# Nanobody changes at a strand and helix of a HicB-like antitoxin

The target's only histidine lay in a helix that, together with neighbouring β-strands, formed the site examined here. The target was a bacterial protein containing a HicB-like antitoxin domain, and the binder was a nanobody of 123 residues. All structures and outcomes described below were predicted computationally, and none was measured.

Target sequence: MRYAIVIEKGESNYGAYVPDLPGCVAVGETLTEVRRLIEEAIEMHLEDMQENQQTIPVPVSTCEYVETRCTKSTSISFSG

Starting nanobody: EVQLVESGGRLVRTGGSLRLSCAASGFTSSIKAMGWFRQAPGKEREVVAAIRPSPDFIWHADFVKGRFTISRDNAKNTVYLQMNSLKPEDTAVYYCAASDRGVMSYRLSGGYWGQGTQVTVSS

Modelled complex:
């Protein structure tokens, strides 16, 4: 079973959350750390739900990238 | 040991605004994340917003985006929740939480919790 996660990059840290598990969030200094932390948080969250005989939310969310026409990230070096 | 004290909860009308405060004391240098949870009657506790200090990384749950804003005062070890456009569905006890692990989930043991502050939004 797979849950979608969203990772948000800050200036020098990262946060992650789980759209289908609103009680799970992680914050870390690096991408590698926050991915590990959110995986751990999901596992512990689901294990607790099972131990309390609660219905496990079905993962219904998907995350996708969409290509756009807006390609401007900086205005330098477009003459080369 | 870390102690958290919430304040600011009260009765407000639908569409109103309210600001919650959470003051942290004790060994606050161990805190890696802080946030707000809420628990409505008959519901599970759910995360509302989280912040990682230094530099601030801020996250808000979808059900409050555009309405609630978490912020922090570095000098006072205080975290705030500005709540605008309040709805009756926002009625809950709001809890401040802190983590020394960088994860926020009401199901994870070992975090620090405040006593809660009641927010009631009337029709």
């Amino acid at each position: 079973m797979r849950y979608a996660i969203v990772i948000e990059k800050g200036e020098s840290n990262y946060g992650a959350y789980v759209p289908d598990l609103p009680g799970c969030v992680a914050v870390g200094e690096t991408l590698t750390e926050v991915r590990r932390l959110i995986e751990e948080a999901i596992e512990m969250h689901l294990e607790d739900m099972q131990e309390n005989q609660q219905t496990i939310p079905v993962p219904v969310s998907t995350c996708e990238y969409v290509e756009t026409r807006c390609t401007k990230s900086t205005s330098i070096s477009f003459s080369g | 040991e870390v102690q958290l004290v919430e304040s600011g909860g009260r009765l407000v009308r639908t569409g109103g605004s309210l600001r919650l405060s959470c003051a942290a004391s004790g060994f606050t240098s161990s805190i890696k994340a802080m946030g707000w949870f809420r628990q409505a009657p008959g519901k599970e506790r759910e995360v509302v917003a989280a912040i990682r200090p230094s530099p601030d990384f801020i996250w808000h749950a979808d059900f409050v985006k555009g309405r609630f804003t978490i912020s922090r005062d570095n000098a006072k070890n205080t975290v705030y929740l500005q709540m605008n456009s309040l709805k009756p569905e926002d009625t809950a006890v709001y809890y401040c939480a802190a983590s020394d692990r960088g994860v926020m989930s009401y199901r994870l043991s070992g975090g620090y919790w405040g006593q809660g502050t009641q927010v009631t939004v009337s029709s």

Residues were numbered sequentially along each chain, without an antibody numbering scheme. Each mutant of the nanobody was compared with the parent, meaning the best design up to that point. The starting design could not be placed reliably on the target.

## 1. F57→Y and Y106→H

Combining F57→Y in CDR2 with Y106→H in CDR3 was predicted to be neutral. One change added a hydroxyl and the other introduced a smaller, more polar ring, but the binding mode stayed uncertain. The starting design remained the parent.

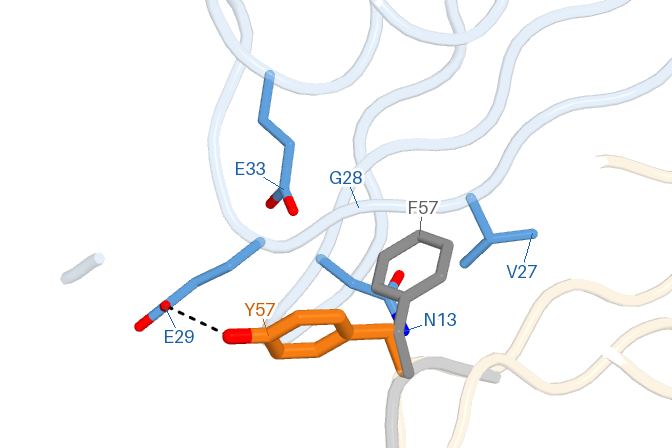
F57→Y is shown with the parent overlaid on the mutant's pose, the old side chain in gray, the new in orange, and target N13, V27, G28, E29 and E33 in blue. The close-ups each come from a single predicted structure, whose polar contacts are dashed; the text counts only contacts that most of the models share.

## 2. M104→F

The CDR3 mutant M104→F ranked about level with the parent and was not kept. Exchanging a flexible hydrophobic side chain for a rigid ring still gave no dependable placement.

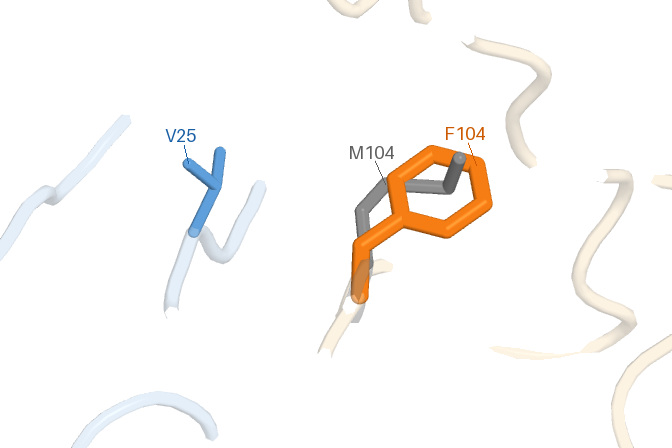
M104→F is shown beside target V25.

## 3. P55→Q

P55→Q in CDR2 brought neither a predicted gain nor a loss. Removing proline can loosen a loop, but the complex remained ill-defined, and P55 stayed.

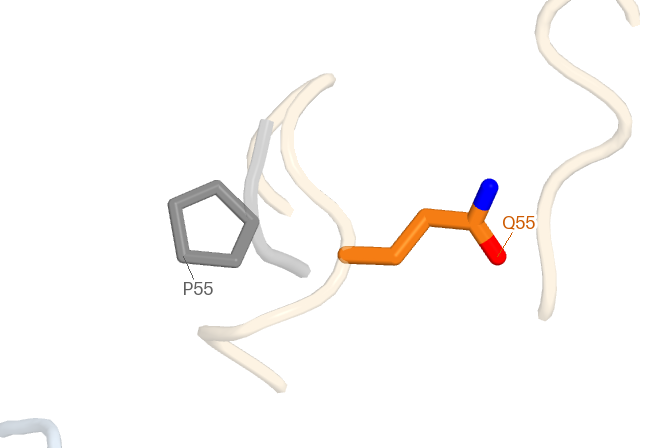
P55→Q is shown with the parent overlaid on the mutant's pose and no target residue near enough to draw.

## 4. F57→I

F57→I was predicted to be neutral and was set aside. Like tyrosine before it, this branched aliphatic residue in CDR2 left the nanobody's position unresolved.

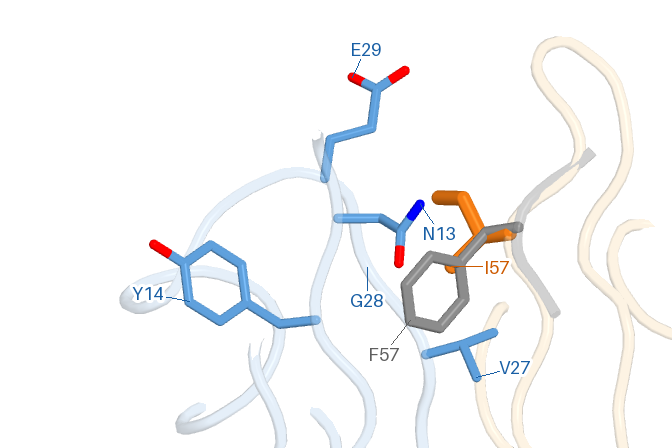
F57→I is shown near target N13, Y14, V27, G28 and E29, with the parent overlaid on the mutant's pose.

## 5. S105→Q

With S105→Q in CDR3, the design ranked worse, so serine was retained. Glutamine is longer and more flexible, but neither complex was reliable enough for contacts to explain the loss.

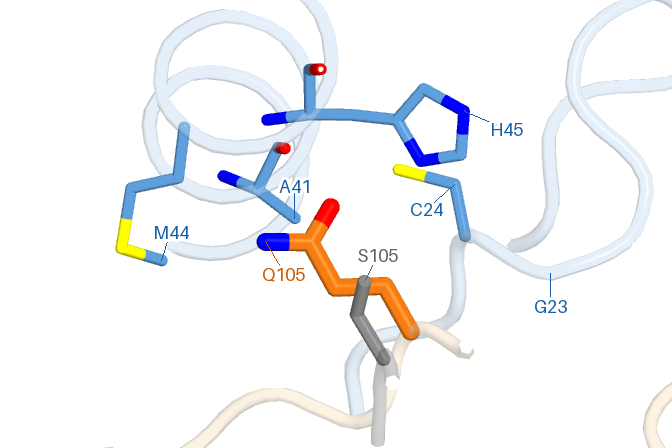
S105→Q is shown with target G23, C24, A41, M44 and H45.

## 6. G102→Y and M104→L

Together, the CDR3 changes G102→Y and M104→L gave a predicted gain, and this mutant became the parent. A defined binding mode appeared for the first time. Binder Y102 rested against L37 of the target helix, while binder L104 packed against target V25 and formed a main-chain hydrogen bond with it.

CDR3 thus spanned helix and strand. Covering hydrophobic surface while pairing with the strand's backbone plausibly anchored the loop, although neither change could be credited alone.

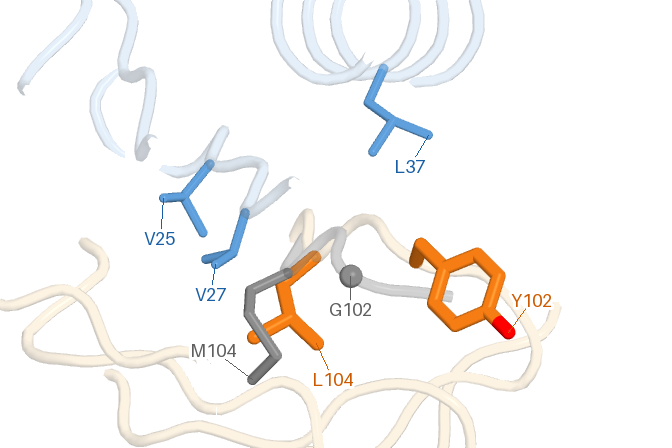
G102→Y and M104→L are shown with target V25, V27 and L37.

## 7. A50→V

A50→V in CDR2 was predicted to be deleterious and was dropped. The alanine had only grazed target V25 and V27, and with valine the complex lost its defined arrangement. Light contact may suggest a gap to fill, but there was probably too little room for a branched side chain.

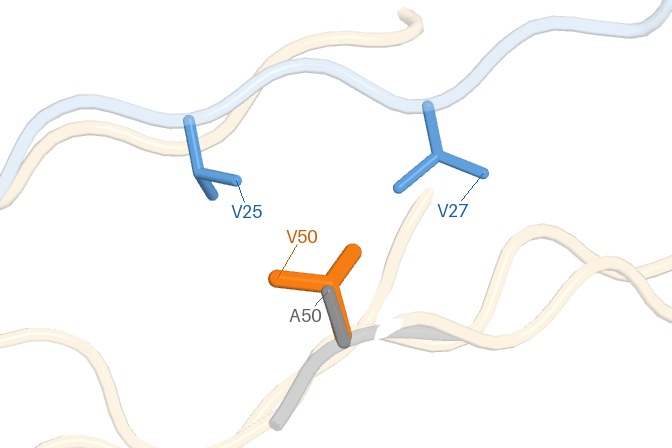
A50→V is shown beside target V25 and V27.

## 8. L104→V and R107→H

The CDR3 pair L104→V and R107→H left the ranking essentially unchanged and was not adopted. Binder V104 preserved the main-chain hydrogen bond to target V25 but lacked leucine's packing against it.

Binder R107 had formed a salt bridge with target D48 and a hydrogen bond to target Q54. H107 replaced these with a hydrogen bond to D48 and, like arginine, lay against target H45, D48 and M49. Elsewhere, binder E44 lost contact with target P22. The separate effects of the two changes could not be resolved.

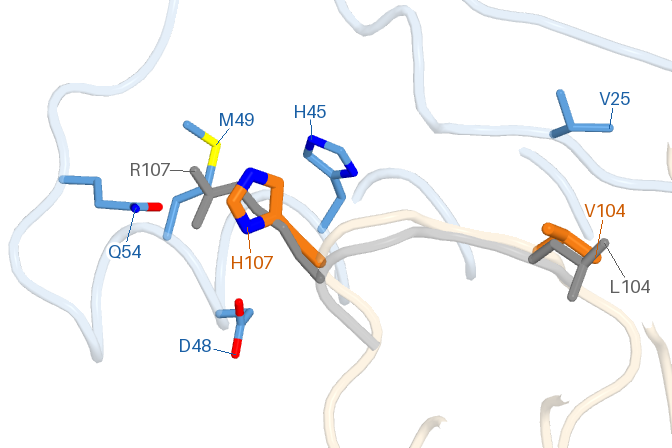
L104→V and R107→H are shown with target V25, H45, D48, M49 and Q54.

## 9. R52→H

A predicted loss followed R52→H in CDR2, and arginine was kept. Binder R52 had lain against target V27, hydrogen-bonded to its backbone and formed a salt bridge with target E33. The mutant could no longer be placed reliably, probably because histidine, shorter and mostly uncharged, could not link strand and helix in the same way.

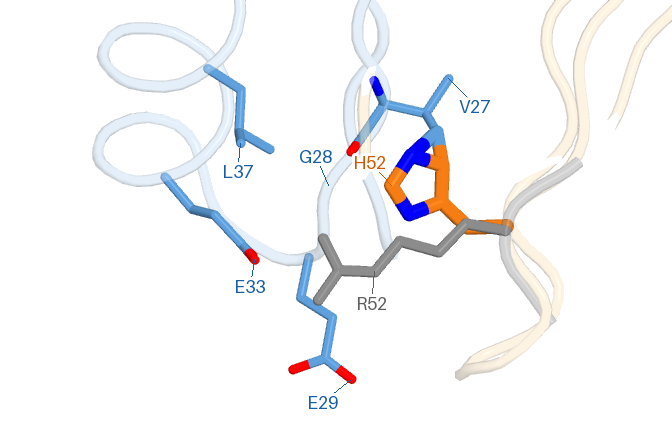
R52→H is shown with target V27, G28, E29, E33 and L37.

## 10. Y102→E

Y102→E in CDR3 was predicted to be neutral, so tyrosine stayed. Both residues packed against target L37, glutamate presumably through its methylene groups. An aromatic ring therefore seemed dispensable here.

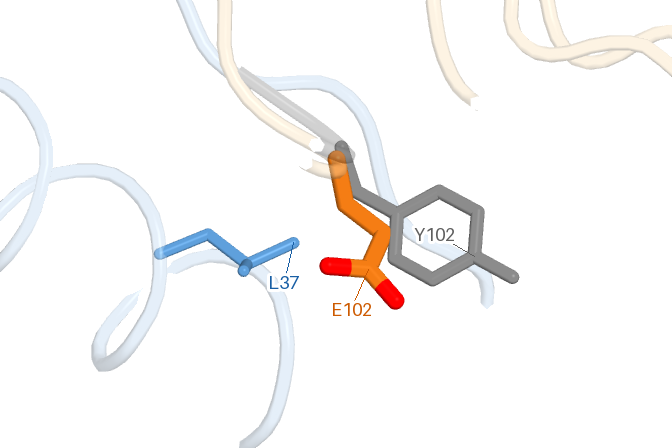
Y102→E is shown beside target L37.

## 11. S105→T

The S105→T mutant ranked better and became the parent. At this CDR3 position, threonine kept serine's hydrogen bond to target H45 and added packing against target C24, although binder E44 lost its contact with target P22. The extra methyl group probably filled space by the strand without sacrificing the polar interaction.

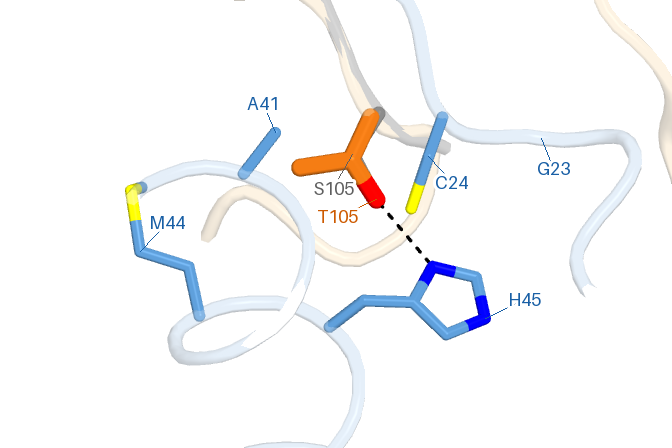
S105→T is shown with target G23, C24, A41, M44 and H45.

## 12. I58→S and R101→Y

I58→S in CDR2 with R101→Y in CDR3 produced a large predicted loss, and both were discarded. In the parent, the backbone of binder I58 had hydrogen-bonded to target N13, and binder R101 had leaned on target M44. Neither replacement maintained a contact with the target.

Isoleucine may have supported the shape of CDR2, and arginine may have suited the acidic target helix. Either change, or both, could have caused the loss.

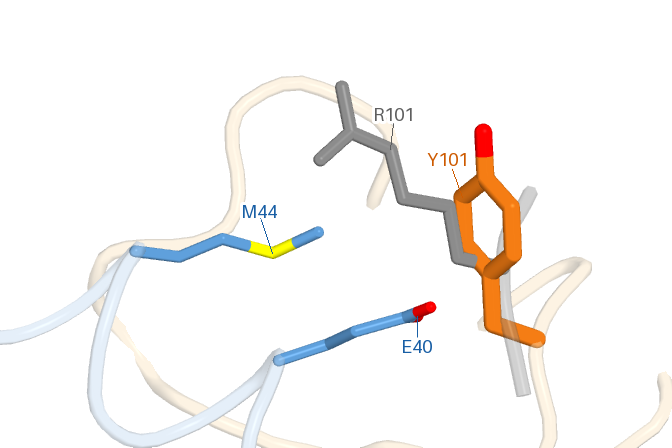
R101→Y is shown with target E40 and M44.

## 13. T105→V

T105→V was predicted to be deleterious, leaving threonine in place. Valine has nearly the same shape but no hydroxyl. It touched target A41 and H45, while the hydrogen bond to H45 and the packing against target C24 disappeared. The new nonpolar contacts apparently did not compensate.

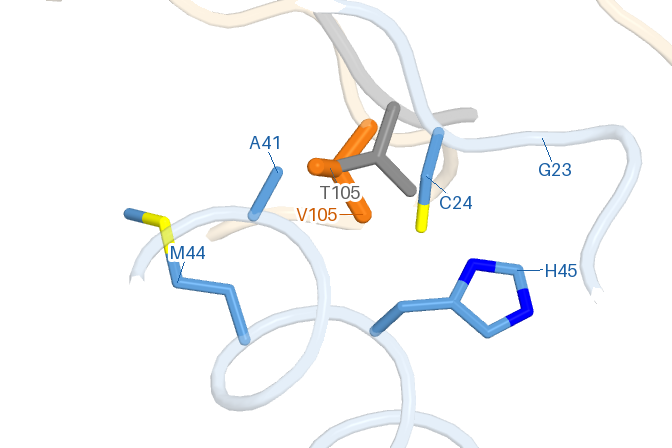
T105→V is shown with target G23, C24, A41, M44 and H45.

## 14. V103→F

V103→F in CDR3 was predicted to be beneficial and was carried forward. Valine had contacted target L37 and A41. Phenylalanine retained both and also reached target A26 in the strand and E40 and M44 in the helix, while binder A50 gained packing against target V25. The larger ring probably covered the mostly nonpolar surface between strand and helix more completely.

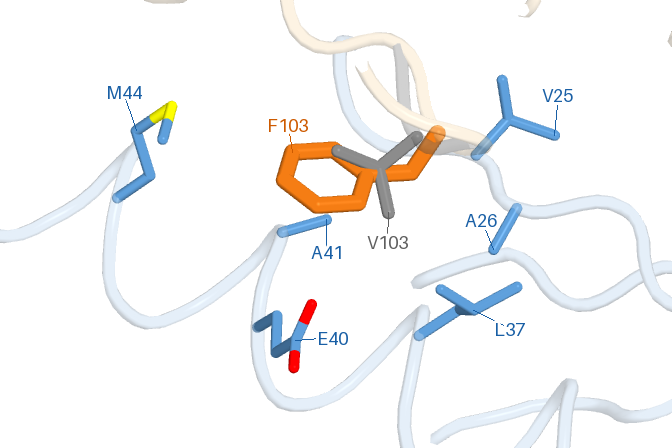
V103→F is shown with target V25, A26, L37, E40, A41 and M44.

## 15. T105→I

T105→I yielded a predicted gain and gave the next parent. Isoleucine gave up the hydrogen bond to target H45 but kept the contact with target C24 and also packed against A41, M44 and H45.

Neighbouring contacts shifted too. Binder R101 gained a salt bridge with target E40, binder Y102 paired its backbone with that of target V27, and the backbone of binder Y106 hydrogen-bonded to target H45. Packing was lost between binder A50, Y106 and R107 and target V25, G23 and H45, respectively.

Unlike valine, isoleucine reached both strand and helix, which may have outweighed the missing hydroxyl. Valine had been tried before F103 was present, however, so the comparison was imperfect.

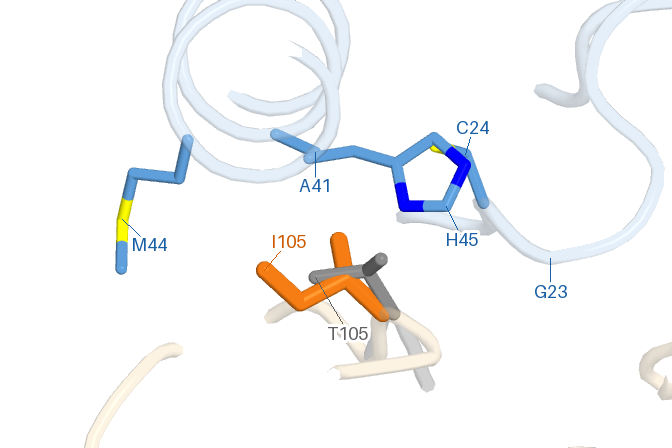
T105→I is shown with target G23, C24, A41, M44 and H45.

## 16. L104→S

L104→S ranked far worse and was rejected. Leucine had supplied both packing and a main-chain hydrogen bond at target V25, whereas the serine mutant had no reliable binding mode. Serine could in principle make the same backbone bond, so a nonpolar side chain probably helped hold CDR3 against the strand.

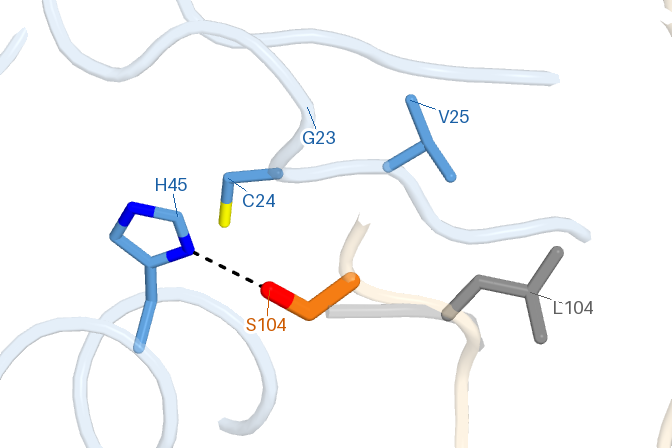
L104→S is shown with target G23, C24, V25 and H45.

## 17. L104→I

L104→I was predicted to be strongly deleterious, and leucine stayed. The main-chain hydrogen bond to target V25 survived, but the packing against it did not. This did not fully explain the size of the loss: valine, also β-branched, had lost the same packing in a neutral mutant, albeit in an earlier parent and alongside R107→H.

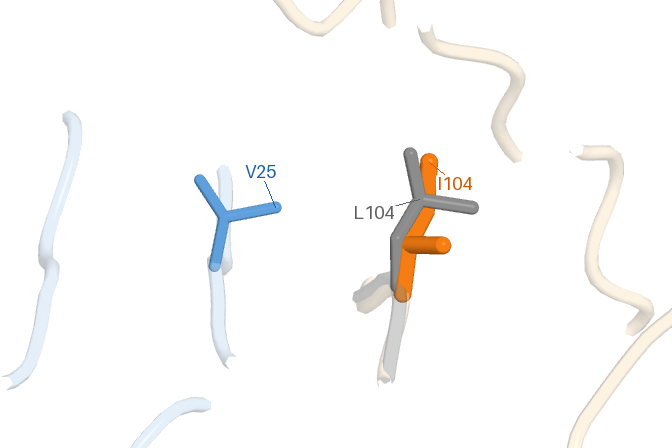
L104→I is shown beside target V25.

## The final design and what the predictions favored

Mutant 15 was the best design overall, carrying G102→Y, V103→F, M104→L and S105→I, the last by way of threonine. It ranked far better than the start, and its interface was predicted with moderate confidence.

Final nanobody: EVQLVESGGRLVRTGGSLRLSCAASGFTSSIKAMGWFRQAPGKEREVVAAIRPSPDFIWHADFVKGRFTISRDNAKNTVYLQMNSLKPEDTAVYYCAASDRYFLIYRLSGGYWGQGTQVTVSS

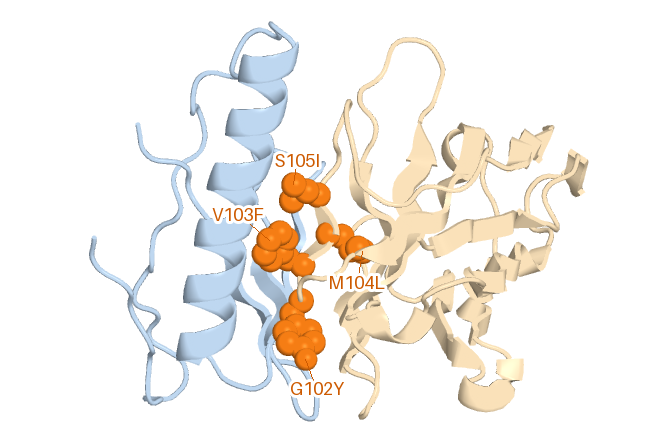
The final complex is shown with the target in pale blue, the binder in pale orange, and side chains that differ from the start as orange spheres.

The predictions favored a CDR3 that paired with the target's backbone while presenting hydrophobic side chains to its strand and helix. Binder Y102, L104 and Y106 made main-chain hydrogen bonds with target V27, V25 and G23, respectively. The preferred side chains were a large aromatic at 103, leucine at 104 and isoleucine at 105, whereas 102 accepted tyrosine or glutamate.

Polar contacts flanked this core. Binder R52 and R101 formed salt bridges with target E33 and E40, and binder residues 107 to 109 engaged target D48, N52 and Q54. Binder W59 and framework residues, including V47 and K65, added contacts around target E8, P22 and V25, but were never varied.

The predictions disfavored valine in place of the small A50, histidine in place of R52, serine or isoleucine at 104, glutamine or valine at 105, and the combination of I58→S with R101→Y. Within the hydrophobic core, they favored side chains of a particular size and shape over hydrophobicity alone.